Client: The target is UPF0122 protein GT589_05385 from Peptoclostridium.

Target sequence: MDLDKVVEISVLYDFYGGLLTDKQRDVVNLYYNEDYSLSEISENLQISRQAVYDTLKRAVKILKEYECKLKLLEKLYARNDLVEEINEGLAQLGEMTENTGCSEMADLIQRLKDCCRELLK

Starting binder: SAKEEMRRRLREIYEERVREKIEEYAGQLTGSGADEMRRYIEVYAGRIYRRFQRKAKKVDEDDLEDLKEEFVRELREMFPAARAFLEKLLASQ

Consultant: All structures and binding changes here are computed predictions, not measurements.

Client: Is the binder mutant with S32E, E36I and R54Y stronger or weaker than the starting design?

Consultant: Much weaker, by prediction. Originally, Ser32 hydrogen-bonds to target Asp81, Glu36 rests against target Leu3 and Tyr77, and Arg54 hydrogen-bonds to the target backbone at Glu34 and Asp35. The mutant cannot be placed reliably, and no single substitution can be blamed.

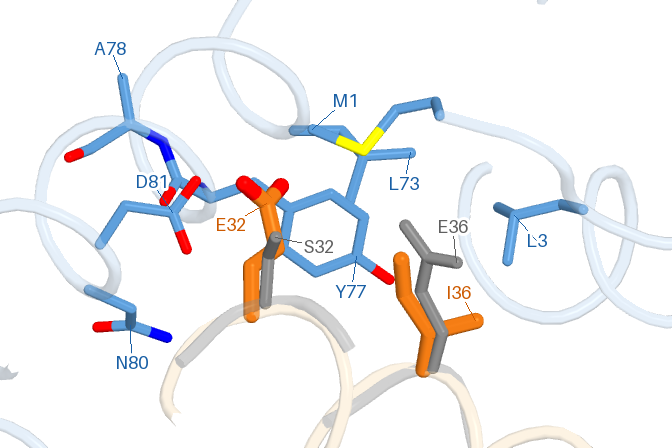
S32E and E36I overlaid on the earlier pose near target Leu3, Tyr77 and Asp81, with old side chains gray, new ones orange and target residues blue. These views use one predicted model apiece and draw its polar contacts as dashes; the discussion ignores those that don't recur across predictions.

Client: Does binding go down with G31Y, R39E and R51N?

Consultant: Yes, predicted binding falls sharply, with no dependable arrangement of the complex. In the incumbent, the best design so far, loop residue Gly31 grazes target Asn80, Asp81 and Glu84, Arg39 touches target Val11, and Arg51 forms a salt bridge with target Asp35. Added bulk or lost positive charge could each contribute.

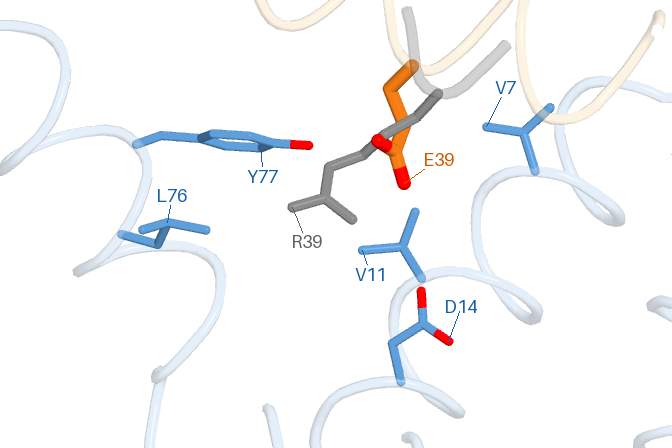
R39E near target Val11, Asp14 and Tyr77.

Client: Does the mutant with E36M, R54K and K88E bind more tightly?

Consultant: No, modelled binding is weaker. Met36 keeps the glutamate's contacts. Lys54 still touches target Tyr36 but lacks the arginine's backbone hydrogen bonds, and Glu88 loses a faint contact with target Asp2. Binder Arg50 also loses its salt bridge to target Glu34. The substitutions' effects cannot be separated.

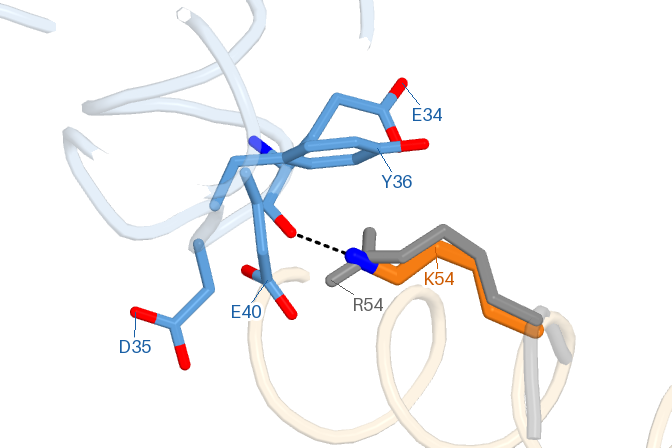
R54K near target Glu34, Asp35 and Tyr36.

Client: Evaluate the effect of R54L on affinity.

Consultant: Predicted affinity decreases greatly, and the binder's position becomes uncertain. Arg54, on its second helix, reaches the target backbone at Glu34 and Asp35 while lying against Tyr36. Leucine's side chain cannot donate hydrogen bonds, which probably removes an anchor.

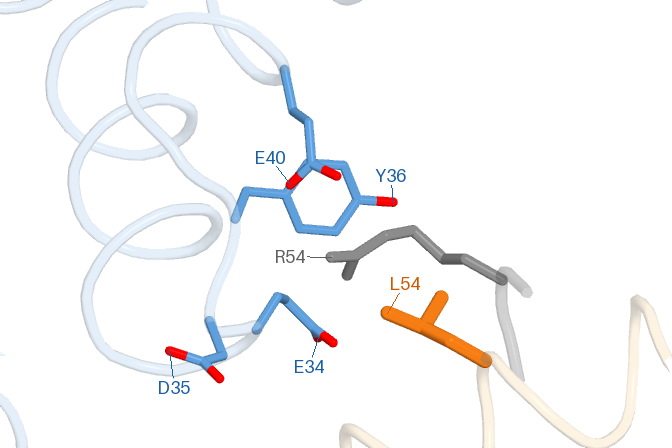
R54L near target Glu34, Asp35 and Tyr36.

Client: Would you keep R47L or drop it?

Consultant: Drop it; predicted binding suffers badly. Binder Arg47 nestles among target Val6, Tyr32 and Asn33, hydrogen-bonds to the backbone of Tyr31 and Tyr32, and pairs with Asp35. Leucine offers neither the charge nor the donors, which likely explains why no credible complex emerges.

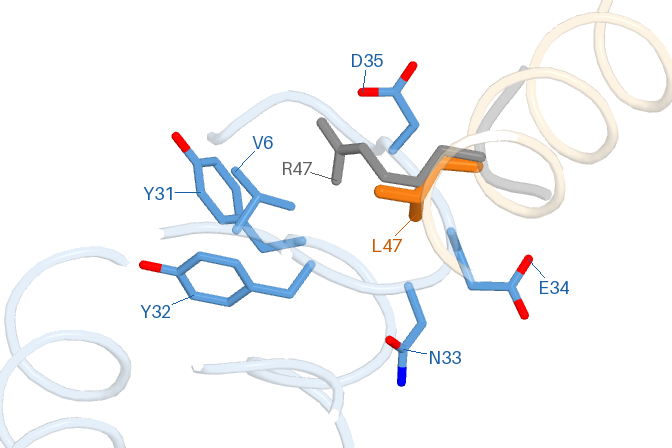
R47L overlaid on the earlier pose near target Tyr31, Tyr32 and Asp35.

Client: Is R39L a stronger or weaker binder than the incumbent?

Consultant: Neither; it is predicted to bind equivalently. Leucine touches target Val11 just as arginine does, suggesting that this contact needs no charge. Elsewhere, the salt bridge to target Glu34 passes from binder Arg50 to Arg54, which loses its hydrogen bond to the target's Asp35 backbone. The starting design stays.

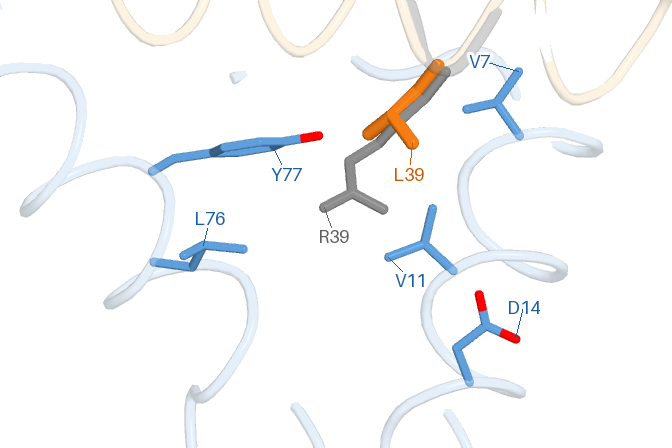
R39L near target Val7, Val11 and Tyr77.

Client: After S32N, R47A and F85W, does binding decline?

Consultant: Yes, steeply in the prediction, and the docking is unreliable. The substitutions replace the serine bonded to target Asp81, the arginine paired with target Asp35, and a third-helix phenylalanine brushing target Asp2. Given R47L, losing Arg47 may be enough, but this mutant does not isolate it.

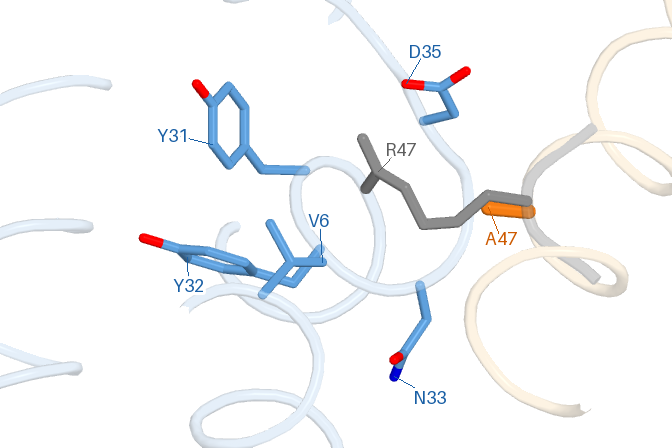
R47A overlaid on the earlier pose near target Tyr31, Tyr32 and Asp35.

Client: Does Y44L bind the target more tightly than the incumbent?

Consultant: Yes, it is predicted to, and it becomes the incumbent. Binder Tyr44 hydrogen-bonds to target Asp4 and touches Val6 and Val7. Leu44 instead sits against target Leu3 and Val7, while binder Tyr40 picks up a hydrogen bond to Asp4. A smaller aliphatic side chain seems to suit this hydrophobic patch.

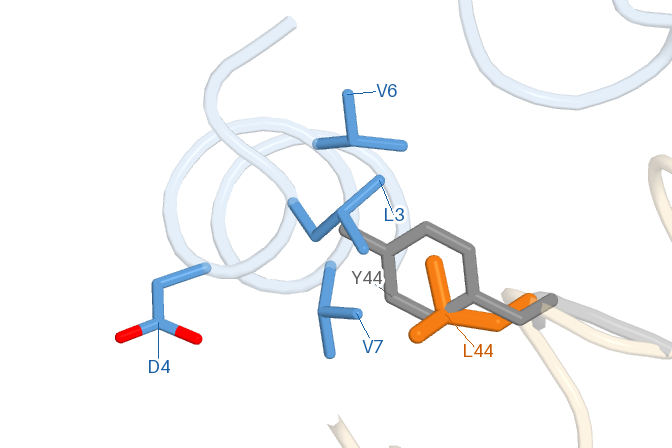
Y44L near target Leu3, Asp4, Val6 and Val7.

Client: How does adding G31N affect affinity?

Consultant: Computed affinity decreases. Binder Gly31 only skims target Asp81 and Glu84, whereas asparagine makes fuller contact with both. The contacts don't explain the loss; perhaps the loop needs glycine's backbone freedom.

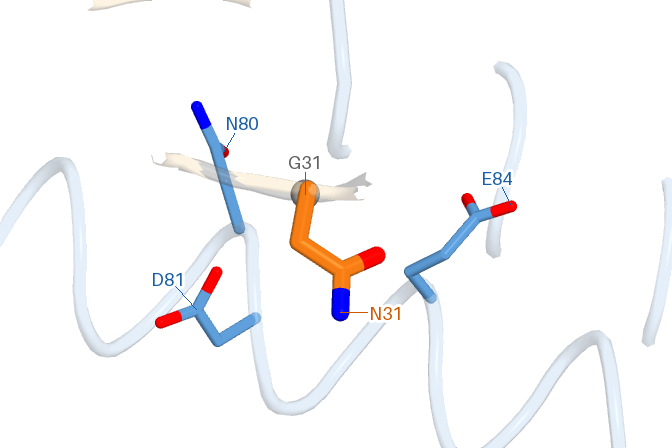
G31N near target Asn80, Asp81 and Glu84.

Client: Should F85P be kept or dropped?

Consultant: Dropped; predicted binding suffers. Binder Phe85 lightly touches target Asp4, while proline has no consistent contact, and the salt bridge from binder Lys88 to Asp4 disappears. Proline may distort the third helix and displace that lysine.

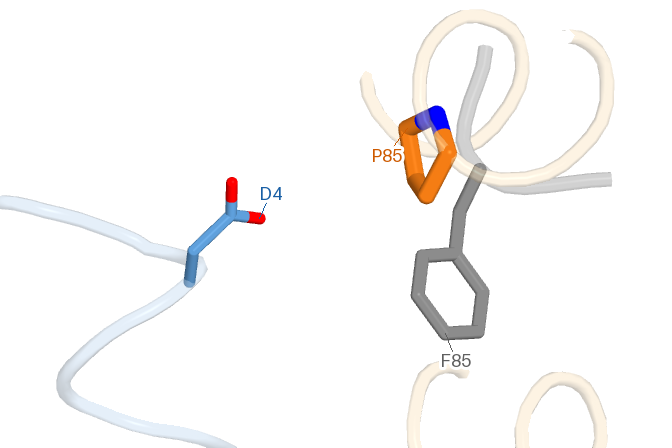
F85P near target Asp4.

Client: Which describes R54Q, stronger or weaker than the incumbent?

Consultant: Far weaker in the prediction, with no trustworthy placement. In the incumbent, Arg54 has both its backbone hydrogen bonds and a salt bridge to target Glu34. Glutamine can donate hydrogen bonds but is shorter and neutral, so polarity alone appears insufficient.

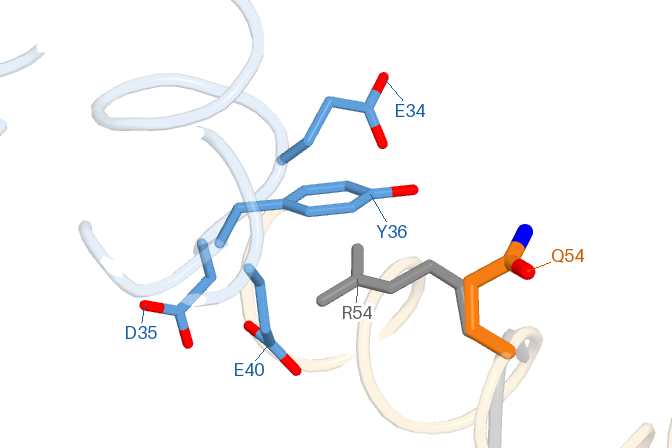
R54Q overlaid on the earlier pose near target Glu34, Asp35 and Tyr36.

Client: Does binding drop after A81Y?

Consultant: No, predicted binding stays level. Binder Ala81 just reaches target Leu3, and tyrosine lies against it more fully. The extra contact brings no evident benefit, so alanine stays.

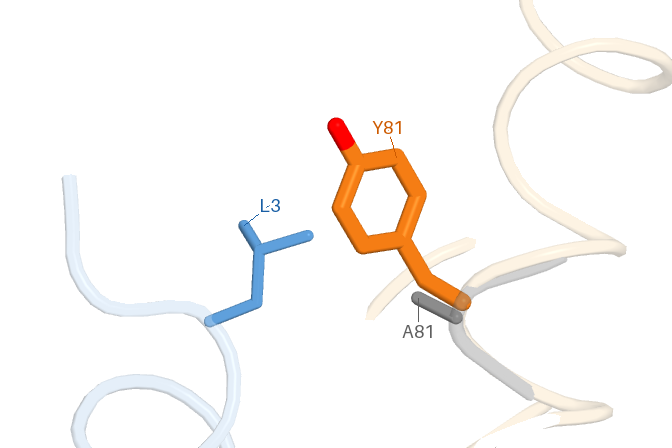
A81Y near target Leu3.

Client: Does E36Q tighten binding?

Consultant: Yes, in the prediction, and it joins Y44L in the incumbent. Both glutamate and glutamine rest against target Tyr77, so the contacts don't explain the gain. Removing a negative charge may help, since the target surface is rich in acidic residues.

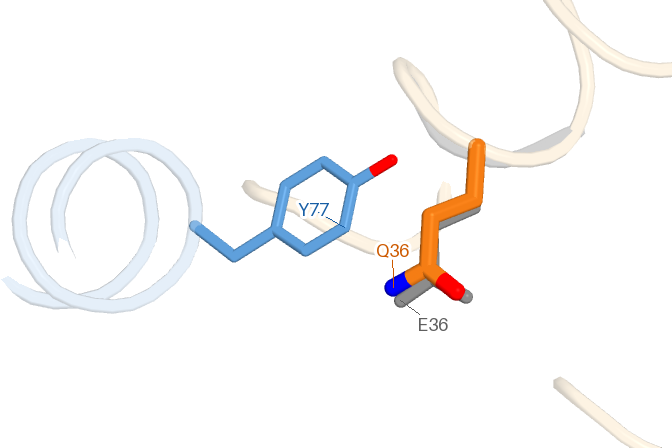
E36Q near target Tyr77.

Client: Evaluate R39Q for affinity.

Consultant: It has no discernible effect on predicted affinity. Gln39 retains the contact with target Val11 and now touches and hydrogen-bonds to target Tyr77, while binder Asp35 gains a hydrogen bond to target Asn80. New hydrogen bonds need not pay, since they replace bonds to water. The incumbent stands.

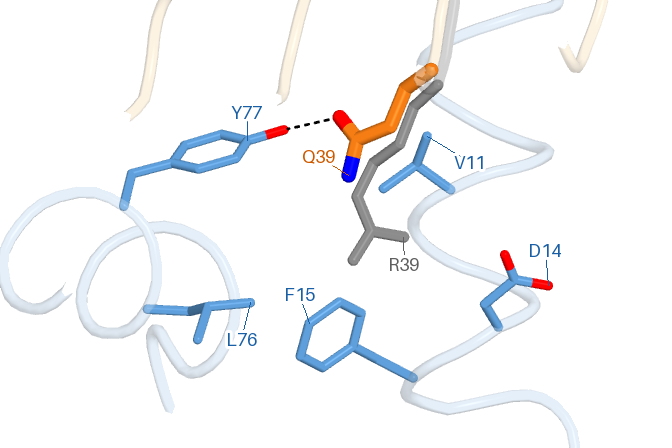
R39Q near target Val11 and Tyr77.

Client: Would you keep T30K, D35L and R39Q together?

Consultant: Yes; predicted binding improves, and all are carried forward. Lys30 preserves the threonine's contact with target Glu84 and adds a salt bridge to target Glu88. Binder Asp35 only brushes target Tyr77 and Asn80, whereas Leu35 settles against Leu76 and Tyr77. Gln39 again bonds to Tyr77. Since R39Q alone makes no difference, the gain plausibly involves the new charge pair, the hydrophobic contact or the combination.

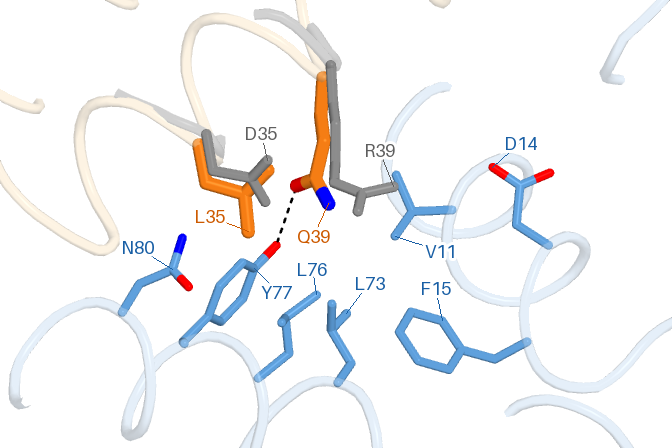
R39Q and D35L near target Val11, Leu76 and Tyr77.

Client: Is R54F stronger or weaker than that incumbent?

Consultant: Weaker, by prediction. Phenylalanine loses the hydrogen bond to the target's Glu34 backbone and scarcely reaches Tyr36. Binder Arg51 also switches its salt bridge from target Asp35 to Glu40. An aromatic ring apparently cannot replace arginine's long, charged hydrogen-bond donor.

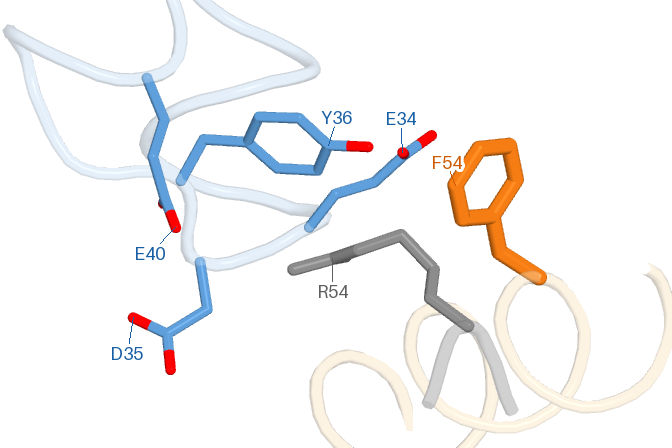
R54F near target Glu34, Asp35, Tyr36 and Glu40.

Client: Which design is best overall?

Consultant: The one carrying T30K, D35L, E36Q, R39Q and Y44L. It is predicted to bind far better than the start, with a confidently modelled interface.

Final binder: SAKEEMRRRLREIYEERVREKIEEYAGQLKGSGALQMRQYIEVLAGRIYRRFQRKAKKVDEDDLEDLKEEFVRELREMFPAARAFLEKLLASQ

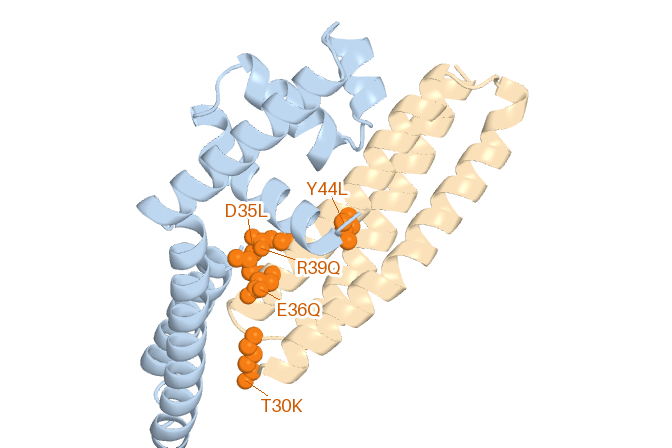
The final complex, with the target pale blue, the binder pale orange and side chains that differ from the start as orange spheres.

Client: What does this target want from a binder?

Consultant: The predictions favor arginines on the binder's second helix facing the target's stretch from Tyr31 to Tyr36. Arg47 and Arg54 have the clearest support, as every mutant replacing either fares worse. Arg50 and Arg51 also engage that stretch, though neither is changed alone.

They favor hydrophobic contact in the middle: leucine at binder position 44 against target Leu3 and Val7, alongside binder Tyr40 and Val43. Near target Tyr77, binder position 36 prefers glutamine to glutamate, while position 39 accepts arginine, leucine or glutamine. Binder Leu35 by target Leu76 and Lys30 by target Glu88 are favored as part of a combination. Binder Ser32 and Lys88 supply polar links to target Asp81 and Asp4, respectively, though neither is tested separately.

The predictions argue against neutral replacements for binder Arg47 or Arg54, asparagine in place of Gly31, and proline at position 85 of the third helix. Extra contact alone, as with binder Tyr81, does not ensure better predicted binding.